How does a small helical protein grip a surface where oily side chains lie right beside charged ones? Covering the first kind releases ordered water, while covering the second strips away water that must somehow be replaced. That is the problem posed by this site on a bacterial spore germination immunoglobulin-like domain-containing protein. Every structure and outcome here is computed, and none is measured in the lab.

The target sequence: MKPQGKRRICMLAGLLVLLATACRPDAARDAGSIAEAHRPDLVPLVRAMPTSSMDEPLAVEFDVDVPSRNSSPTLMIGIRVNRTDDVPALEALVDVQASGLQANVSMARLESGGWKDVPLLRLESIIGEPARTIPIPADGRITSAWLDDADVLALQNAGLERPGDTYAQLAFAWARNPSPGRYRVEVQLHSPLTQLDPYHPELLIAYLRRPK

The starting minibinder, 94 residues long: GFKKIMDEVYALQTPAAQAEHRRLLANFKEAVREFRKDEDDLFLHANLAAQYWNFTNHLLKQMRAHEGDPEAQAKFKEALKMLHESPQNAEVDD

Predicted structure:
């Protein structure tokens, strides 16, 4: 297990992105990036996410480029919900963790010899113990998800957030510092997540937010 | 801000819940401080995500424990909203 050492969450509301633009958000300088980020197969991306048990995996092929200035180099694969009605959506996400997830997740990078598996990590958190990251087995089996924090500015710049809406994310997996390239992700639910249906669940592939 | 709303919801809790609130908030603040030291460290991020989850779950439990009290409910809802609107920018220096 990699030792713990540093933090990401910024202090004080005045550090938010345009929100921290007393600190100059990247969005103001990257108007052209918004147009390019509308490409359907470039990170960050969202896709409709069935919440029933699946006979076949949901597969997404996409490009990864360098993370934005305000992103961590850790890519999350997970599910996003609309939480504009706020607490009920958060309660539904907590209930997903409590009810136990049964799913498979995998990621591969296109290389000259074909698709090469990308190592994925999951969070393990046991009450009273330090959190750990654990490799996801080669078959992609996962039994947990956790609340996480995608780079909201990158999502906004890509046009993937409706004005006035707020969102929350559960991570299924992390890919650490993926090199730019062509990737494929597969997600297959074996247990339903239908408690999320009222909150418009979407598959999310995005870099995590970096604190300022 | 964040400190103000956290102090308000703290005052609404039983002594046992207050002890748990103090412990979880301290763990969350420490996770934030450690993560800021090396923001590319995935193990620090993992601990931050875990403590964020733990504190969120505590506040939700306390909101449910005050189900018959609309003013308390509103304060816990505000605390949850403030925690989740800008979690990486939350002020945590207490």

Each candidate makes one or two swaps in the incumbent, the best binder so far, and is compared with it.

What does p.Asp41Asn/p.Leu44Met do? Neither the binder's Asp41, in a loop, nor its Leu44, in helix 3, has a steady contact with the target.

Prediction: The pair is computed to be about neutral, and the starting design stays. The binder shifts its placement, but neither new side chain finds a lasting partner, which probably explains the indifference.

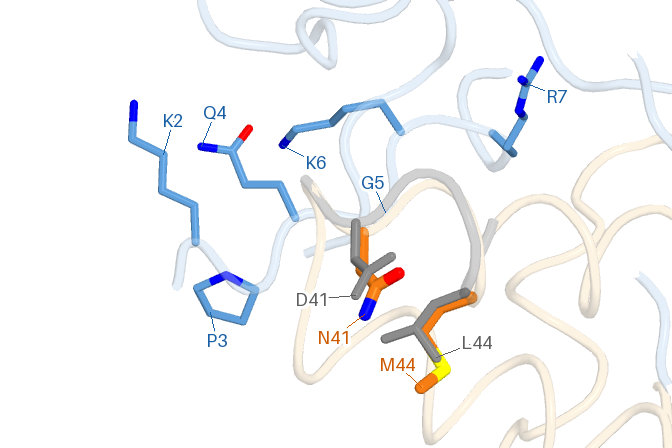
The p.Asp41Asn/p.Leu44Met swaps, with old side chains in gray, new ones in orange and target residues Lys2 through Arg7 in blue. Here and below, any dashes link polar atoms that lie close in one sampled model; the description keeps to bonds found in a majority of the models.

How does p.Glu39Lys/p.Trp53Thr fare? The binder's loop residue Glu39 lies against target Pro211 and forms a salt bridge with Arg210. Its Trp53, in helix 3, covers target Val94, Gln97 and Leu147 and hydrogen-bonds to Gln97.

Prediction: This candidate is computed to be favorable and becomes the incumbent. Lys39 keeps both neighbors without the salt bridge. Thr53 touches target Gln97 and Trp146 and hydrogen-bonds to the Leu147 backbone. The binder repositions, and its Ala46 meets target Leu123. A smaller residue at 53 may let the helix settle better, though neither swap can be credited alone.

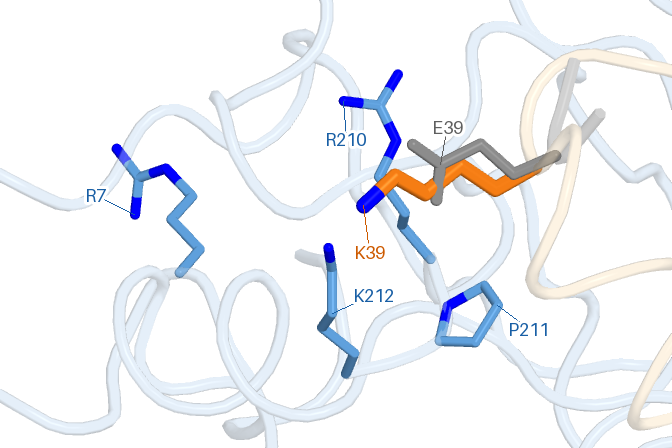
The p.Glu39Lys swap with target Arg210, Pro211 and Lys212.

What happens with p.His45Phe? In binder helix 3, His45 hydrogen-bonds to target Asp148 and nestles against Trp174 and Leu208.

Prediction: The swap is computed to be strongly unfavorable and is dropped. The binder can no longer be placed with confidence. Phenylalanine keeps a flat ring but has no polar nitrogens, so the likely cost is leaving target Asp148 covered and unpartnered.

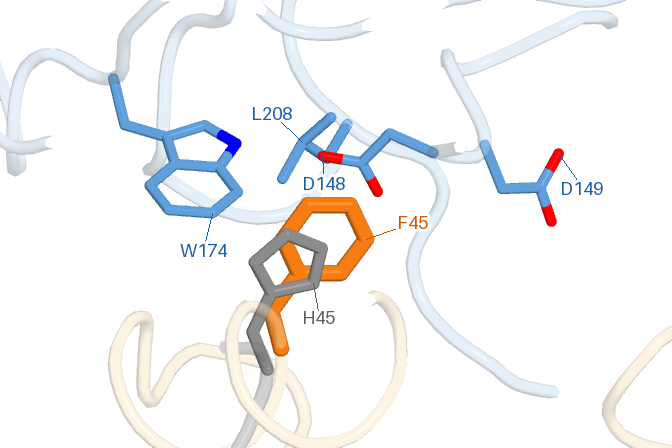
The p.His45Phe variant laid onto the incumbent's pose, with target Asp148, Trp174 and Leu208.

What about p.Asp40Asn/p.Ala49Arg? The binder's loop residue Asp40 touches target Pro73 and pairs with the charge of Arg210. Its Ala49, in helix 3, only grazes target Leu123, Leu147 and Asp148.

Prediction: By a wide margin, the pair is computed to be unfavorable, and the incumbent holds. Arg49 forms a salt bridge with target Asp148, while Asn40 merely brushes target Arg176. Binder Lys39 loses target Arg210, binder His45 loses target Leu208, and Thr53 gives up its bond to the target backbone. The long arginine may pry the surfaces apart, but the lost Asp40 bridge could also contribute.

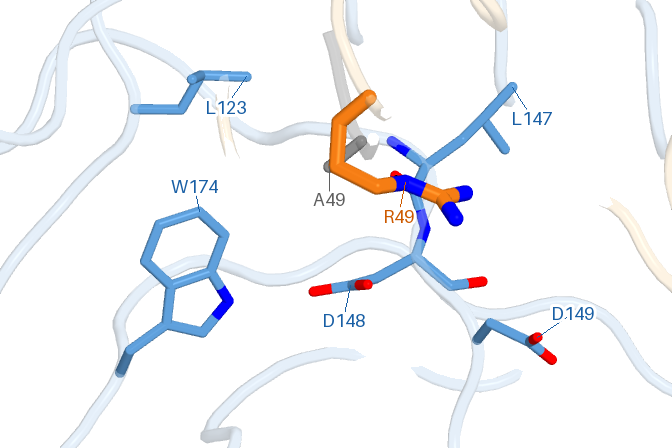
The p.Ala49Arg swap with target Leu123, Leu147 and Asp148.

Where does p.Leu42Lys/p.Arg64Met lead? Early in binder helix 3, Leu42 rests against target Thr74, Leu121 and Arg176. Farther along, Arg64 forms salt bridges with target Glu91 and Asp95.

Prediction: The combination is computed to be strongly unfavorable and is set aside. No reliable bound arrangement emerges. Putting a charge in leucine's sheltered spot and removing the salt bridges are both plausible causes.

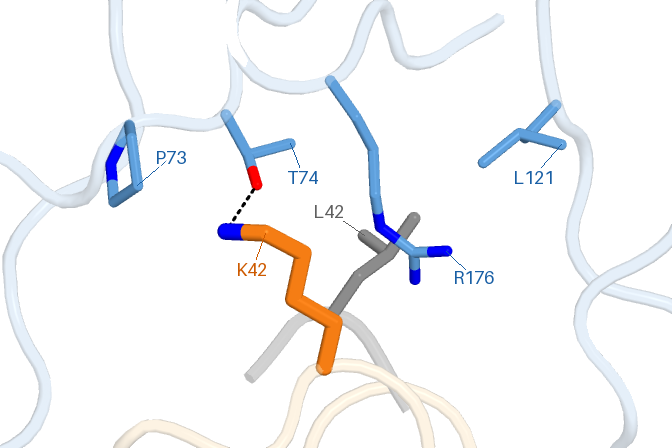
The p.Leu42Lys swap with target Thr74, Leu121 and Arg176.

How does the site respond to p.Ala46Val? Binder Ala46, in helix 3, touches target Leu123.

Prediction: The effect is computed to be roughly neutral, so alanine stays. Valine reaches target Thr133 as well as Leu123, and binder Glu85 and Ser86 gain hydrogen bonds to target Arg209. There seems to be room for a little more bulk, although the added contacts bring no clear benefit.

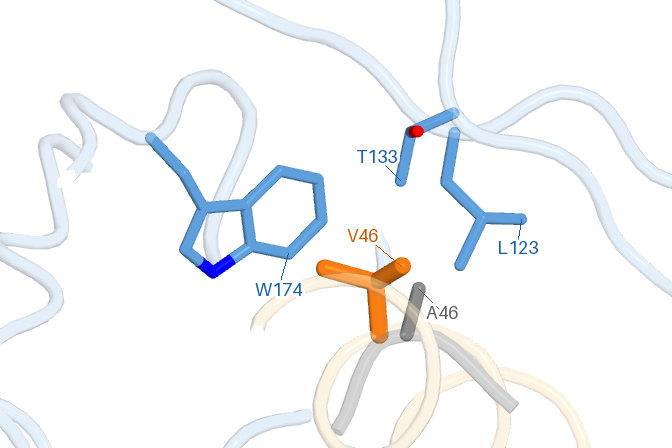
The p.Ala46Val swap with target Leu123, Thr133 and Trp174.

What comes of p.Leu42Arg/p.Glu85Gly? Binder Leu42 sits against target Thr74, Leu121 and Arg176, while Glu85, in binder helix 4, skims target Arg209.

Prediction: This candidate is computed to be highly unfavorable and goes no further. Its position on the target is uncertain. Glycine could loosen helix 4, but the parallel with lysine suggests that a long, positive side chain suits position 42 poorly.

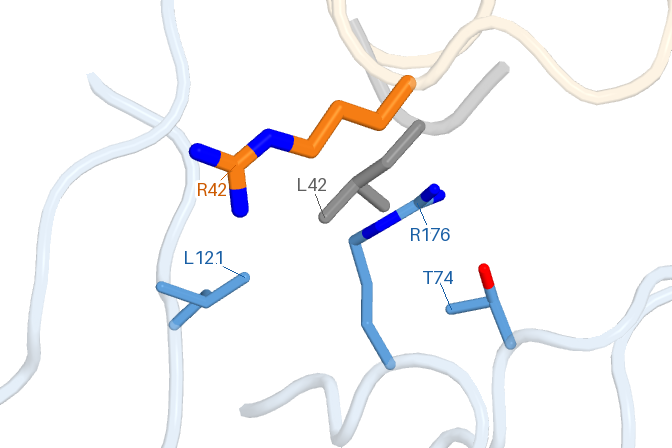
The p.Leu42Arg swap with target Thr74, Leu121 and Arg176.

What is the effect of p.Met63Ala? Met63, late in binder helix 3, leans on target Val87.

Prediction: Computed to be favorable, the swap joins the incumbent. Ala63 has no steady partner, but other contacts rearrange. Binder Asn47 meets target Ala131, binder Asn57 hydrogen-bonds to target Gln97, and binder Lys81 forms a salt bridge with target Asp85. Meanwhile Ala46 and Thr53 let go of target Leu123 and Trp146, respectively. Trimming methionine may allow a better overall fit.

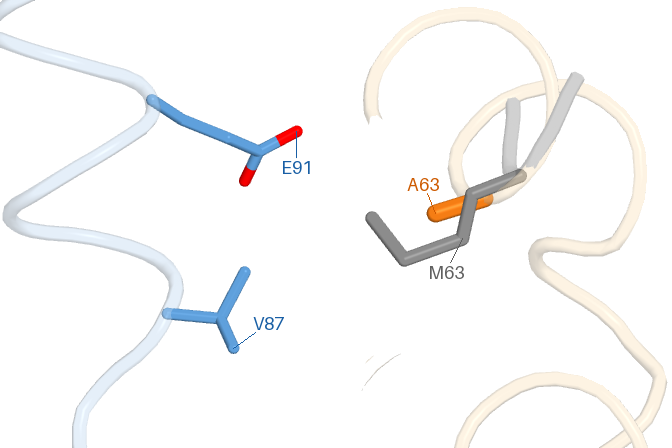
The p.Met63Ala swap with target Val87 and Glu91.

How does p.Leu80Glu compare? In binder helix 4, Leu80 makes only glancing contact with target Val87 and Leu90.

Prediction: Glutamate is computed to be unfavorable, and leucine remains. Glu80 forms a salt bridge with target Arg83 and presses against Leu90. Some contacts appear along helix 3, but binder Leu42 and Ala46 lose target Trp174, and binder Asn57 loses its bond to target Gln97. The new bridge probably cannot repay these losses and the cost of placing a charge beside leucine.

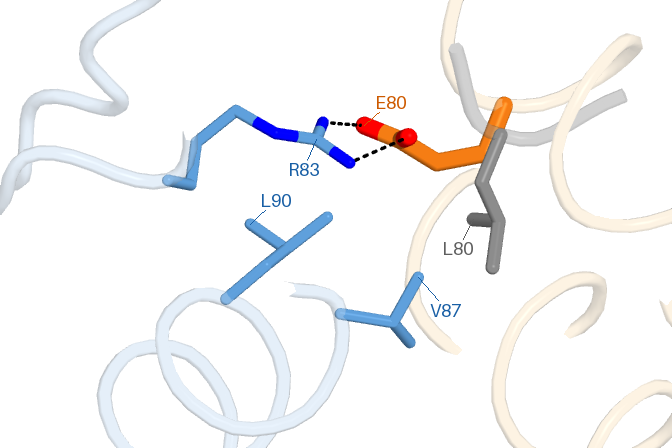
The p.Leu80Glu swap with target Arg83, Val87 and Leu90.

What does p.Ala49Glu/p.Asn89His bring? Binder Ala49 lies just within reach of target Leu123, Trp146, Leu147, Asp148 and Trp174. Asn89, in binder helix 4, has no regular partner.

Prediction: The pair is computed to be unfavorable and is not kept. Glu49 puts its negative charge beside target Asp148, His89 stays unengaged, and binder Thr53 and Asn57 lose their hydrogen bonds to the target. Repulsion is a likely factor. Since the candidate with arginine at 49 also suffered, size may matter too, though neither swap is tested alone.

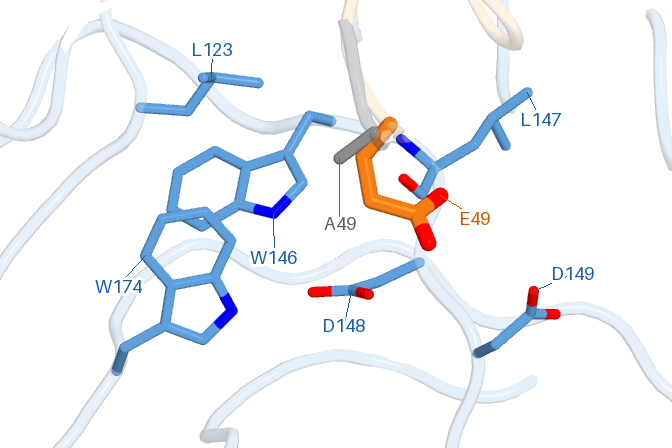
The p.Ala49Glu swap with target Leu147, Asp148 and Trp174.

And p.Pro87Phe? Pro87, in binder helix 4, contacts target Asp149.

Prediction: This swap is computed to be strongly favorable, giving a new incumbent. Phe87 spreads across target Asp148, Asp149 and Arg209, and its backbone hydrogen-bonds to Arg209. Binder Arg36 gains a bond to the backbone of target Lys212, though some contacts lapse and binder Lys39 nears the like charge of target Arg210. The broad ring probably covers more surface, and removing proline's constraint may help the backbone reach its partner.

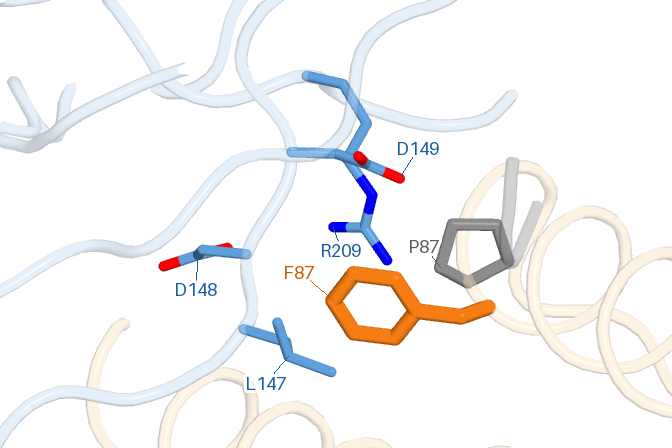
The p.Pro87Phe swap with target Asp148, Asp149 and Arg209.

What follows from p.Leu42Gly/p.Asn89His? Binder Leu42 now fits against target Thr74, Thr133 and Trp174, and binder Asn89 brushes target Pro211.

Prediction: Together they are computed to be unfavorable, so the incumbent stands. Gly42 hardly reaches target Thr133 and Arg176, while His89 hydrogen-bonds to target Arg209. Helix 3 gains contacts with target Leu123 and Trp146, but binder His45 loses its own bond to Arg209. Losing leucine's nonpolar bulk is a likely cause, although His89 may share the blame.

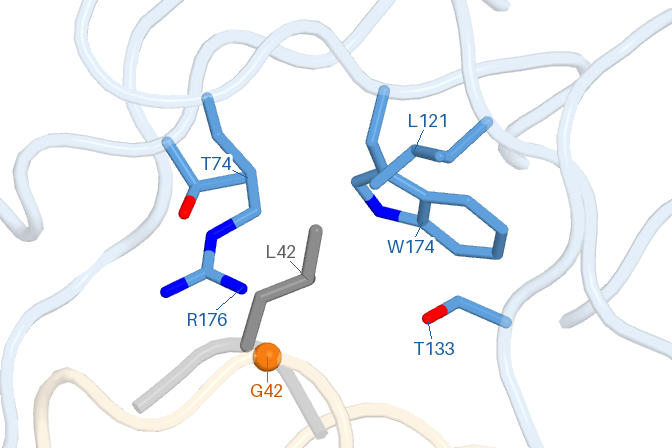
The p.Leu42Gly swap with target Thr74, Thr133 and Trp174.

How does p.Asn47Ile turn out? Asn47, in binder helix 3, touches target Pro130 and hydrogen-bonds to the backbone of Ala131.

Prediction: The change is computed to be essentially neutral, and asparagine is retained. Ile47 only grazes Ala131, and binder Phe43 trades target Thr133 and Arg176 for Arg132. This hydrogen bond appears dispensable, perhaps because water can replace it.

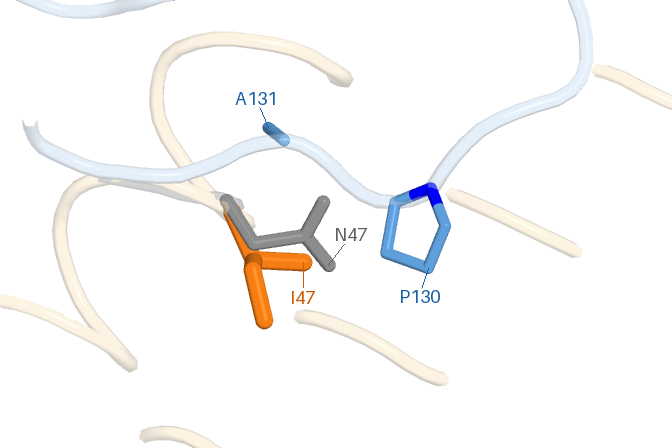
The p.Asn47Ile swap with target Pro130 and Ala131.

What does the target make of p.Phe35Tyr? The ring of Phe35, in binder helix 2, lies on target Pro211.

Prediction: Tyrosine is computed to be on a par with phenylalanine, which stays. Tyr35 keeps the proline contact, while binder Phe43 slips off target Thr133 and Arg176. The added hydroxyl seems to contribute little.

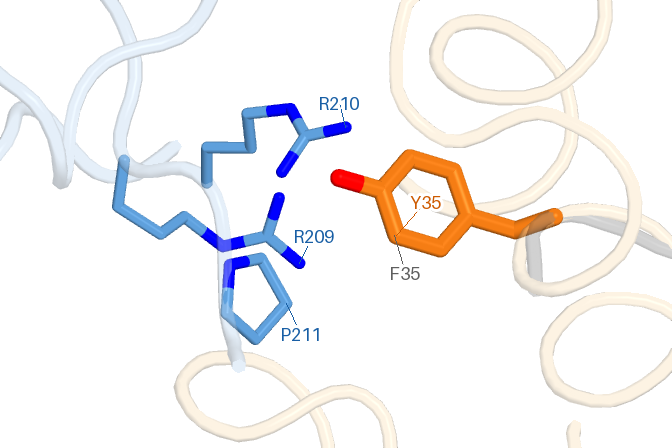
The p.Phe35Tyr swap with target Arg209, Arg210 and Pro211.

What results from p.Asp40Gly? In the binder's loop, Asp40 touches target Pro73 and holds a salt bridge with Arg210.

Prediction: The swap is computed to be about neutral and is not carried forward. Gly40 scarcely meets Arg210, and binder Lys39 moves away from it too. Relief of that repulsion may offset the lost bridge. This tolerance also points toward Arg49 as the main problem in p.Asp40Asn/p.Ala49Arg.

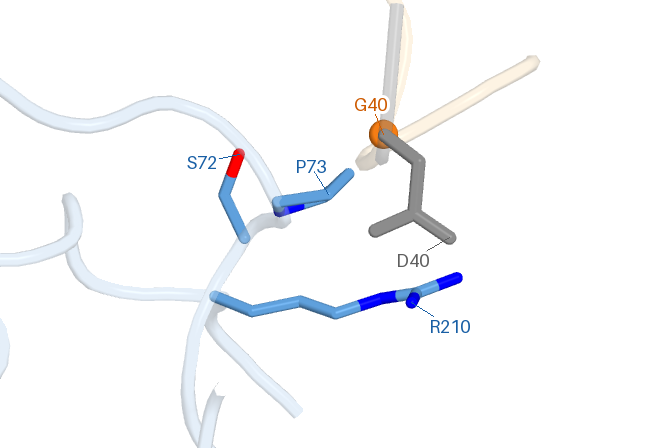
The p.Asp40Gly swap with target Ser72, Pro73 and Arg210.

How does p.Phe35Trp perform? Binder Phe35 still rests on target Pro211.

Prediction: With the effect computed to be near neutral, the incumbent is unchanged. Trp35 keeps the same partner. Binder Lys39 eases away from the charge of target Arg210, while binder Phe43 and His45 lose their links to target Arg176 and Arg209, respectively. The proline apparently accepts any of the three aromatic side chains.

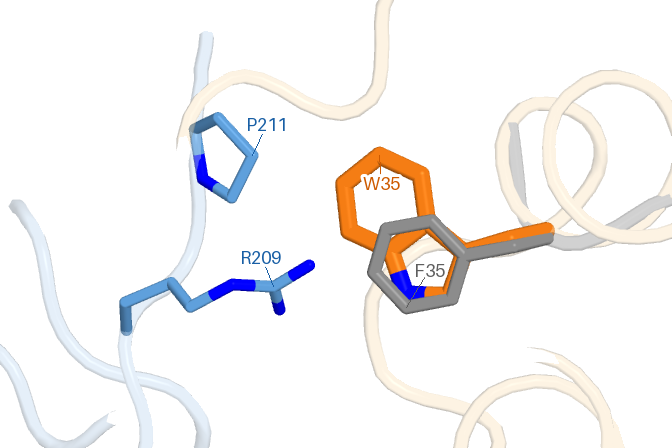
The p.Phe35Trp swap with target Arg209 and Pro211.

The best design overall carries p.Glu39Lys/p.Trp53Thr/p.Met63Ala/p.Pro87Phe. It is computed to be far more favorable than the start, with a confidently predicted interface.

Its sequence: GFKKIMDEVYALQTPAAQAEHRRLLANFKEAVREFRKDKDDLFLHANLAAQYTNFTNHLLKQARAHEGDPEAQAKFKEALKMLHESFQNAEVDD

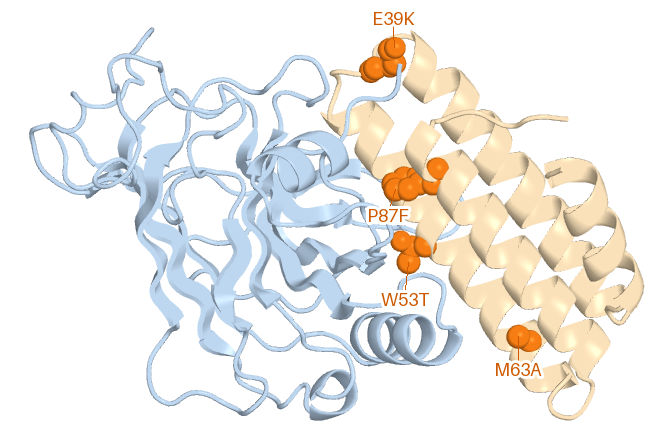
The final complex, with the target in pale blue, the binder in pale orange and side chains that differ from the start as orange spheres.

For this target, the predictions favor an interface carried by binder helix 3 and extended by helix 4. The clearest preferences are histidine at 45, offering a hydrogen bond to target Asp148 beside Trp174, and phenylalanine at 87, lying across target Asp148, Asp149 and Arg209. Paired swaps suggest a nonpolar leucine at 42, a small residue at 49, and threonine at 53 together with lysine at 39. Alanine is preferred to methionine at 63. There is latitude among aromatics at 35, and for glycine at 40, valine at 46 or isoleucine at 47.

The predictions argue against phenylalanine at 45 and glutamate at 80 and, less directly, against positive charge or glycine at 42 and long charged side chains at 49. A new salt bridge is no guarantee of better predicted binding here, so judge each side chain by how the whole binder settles around it.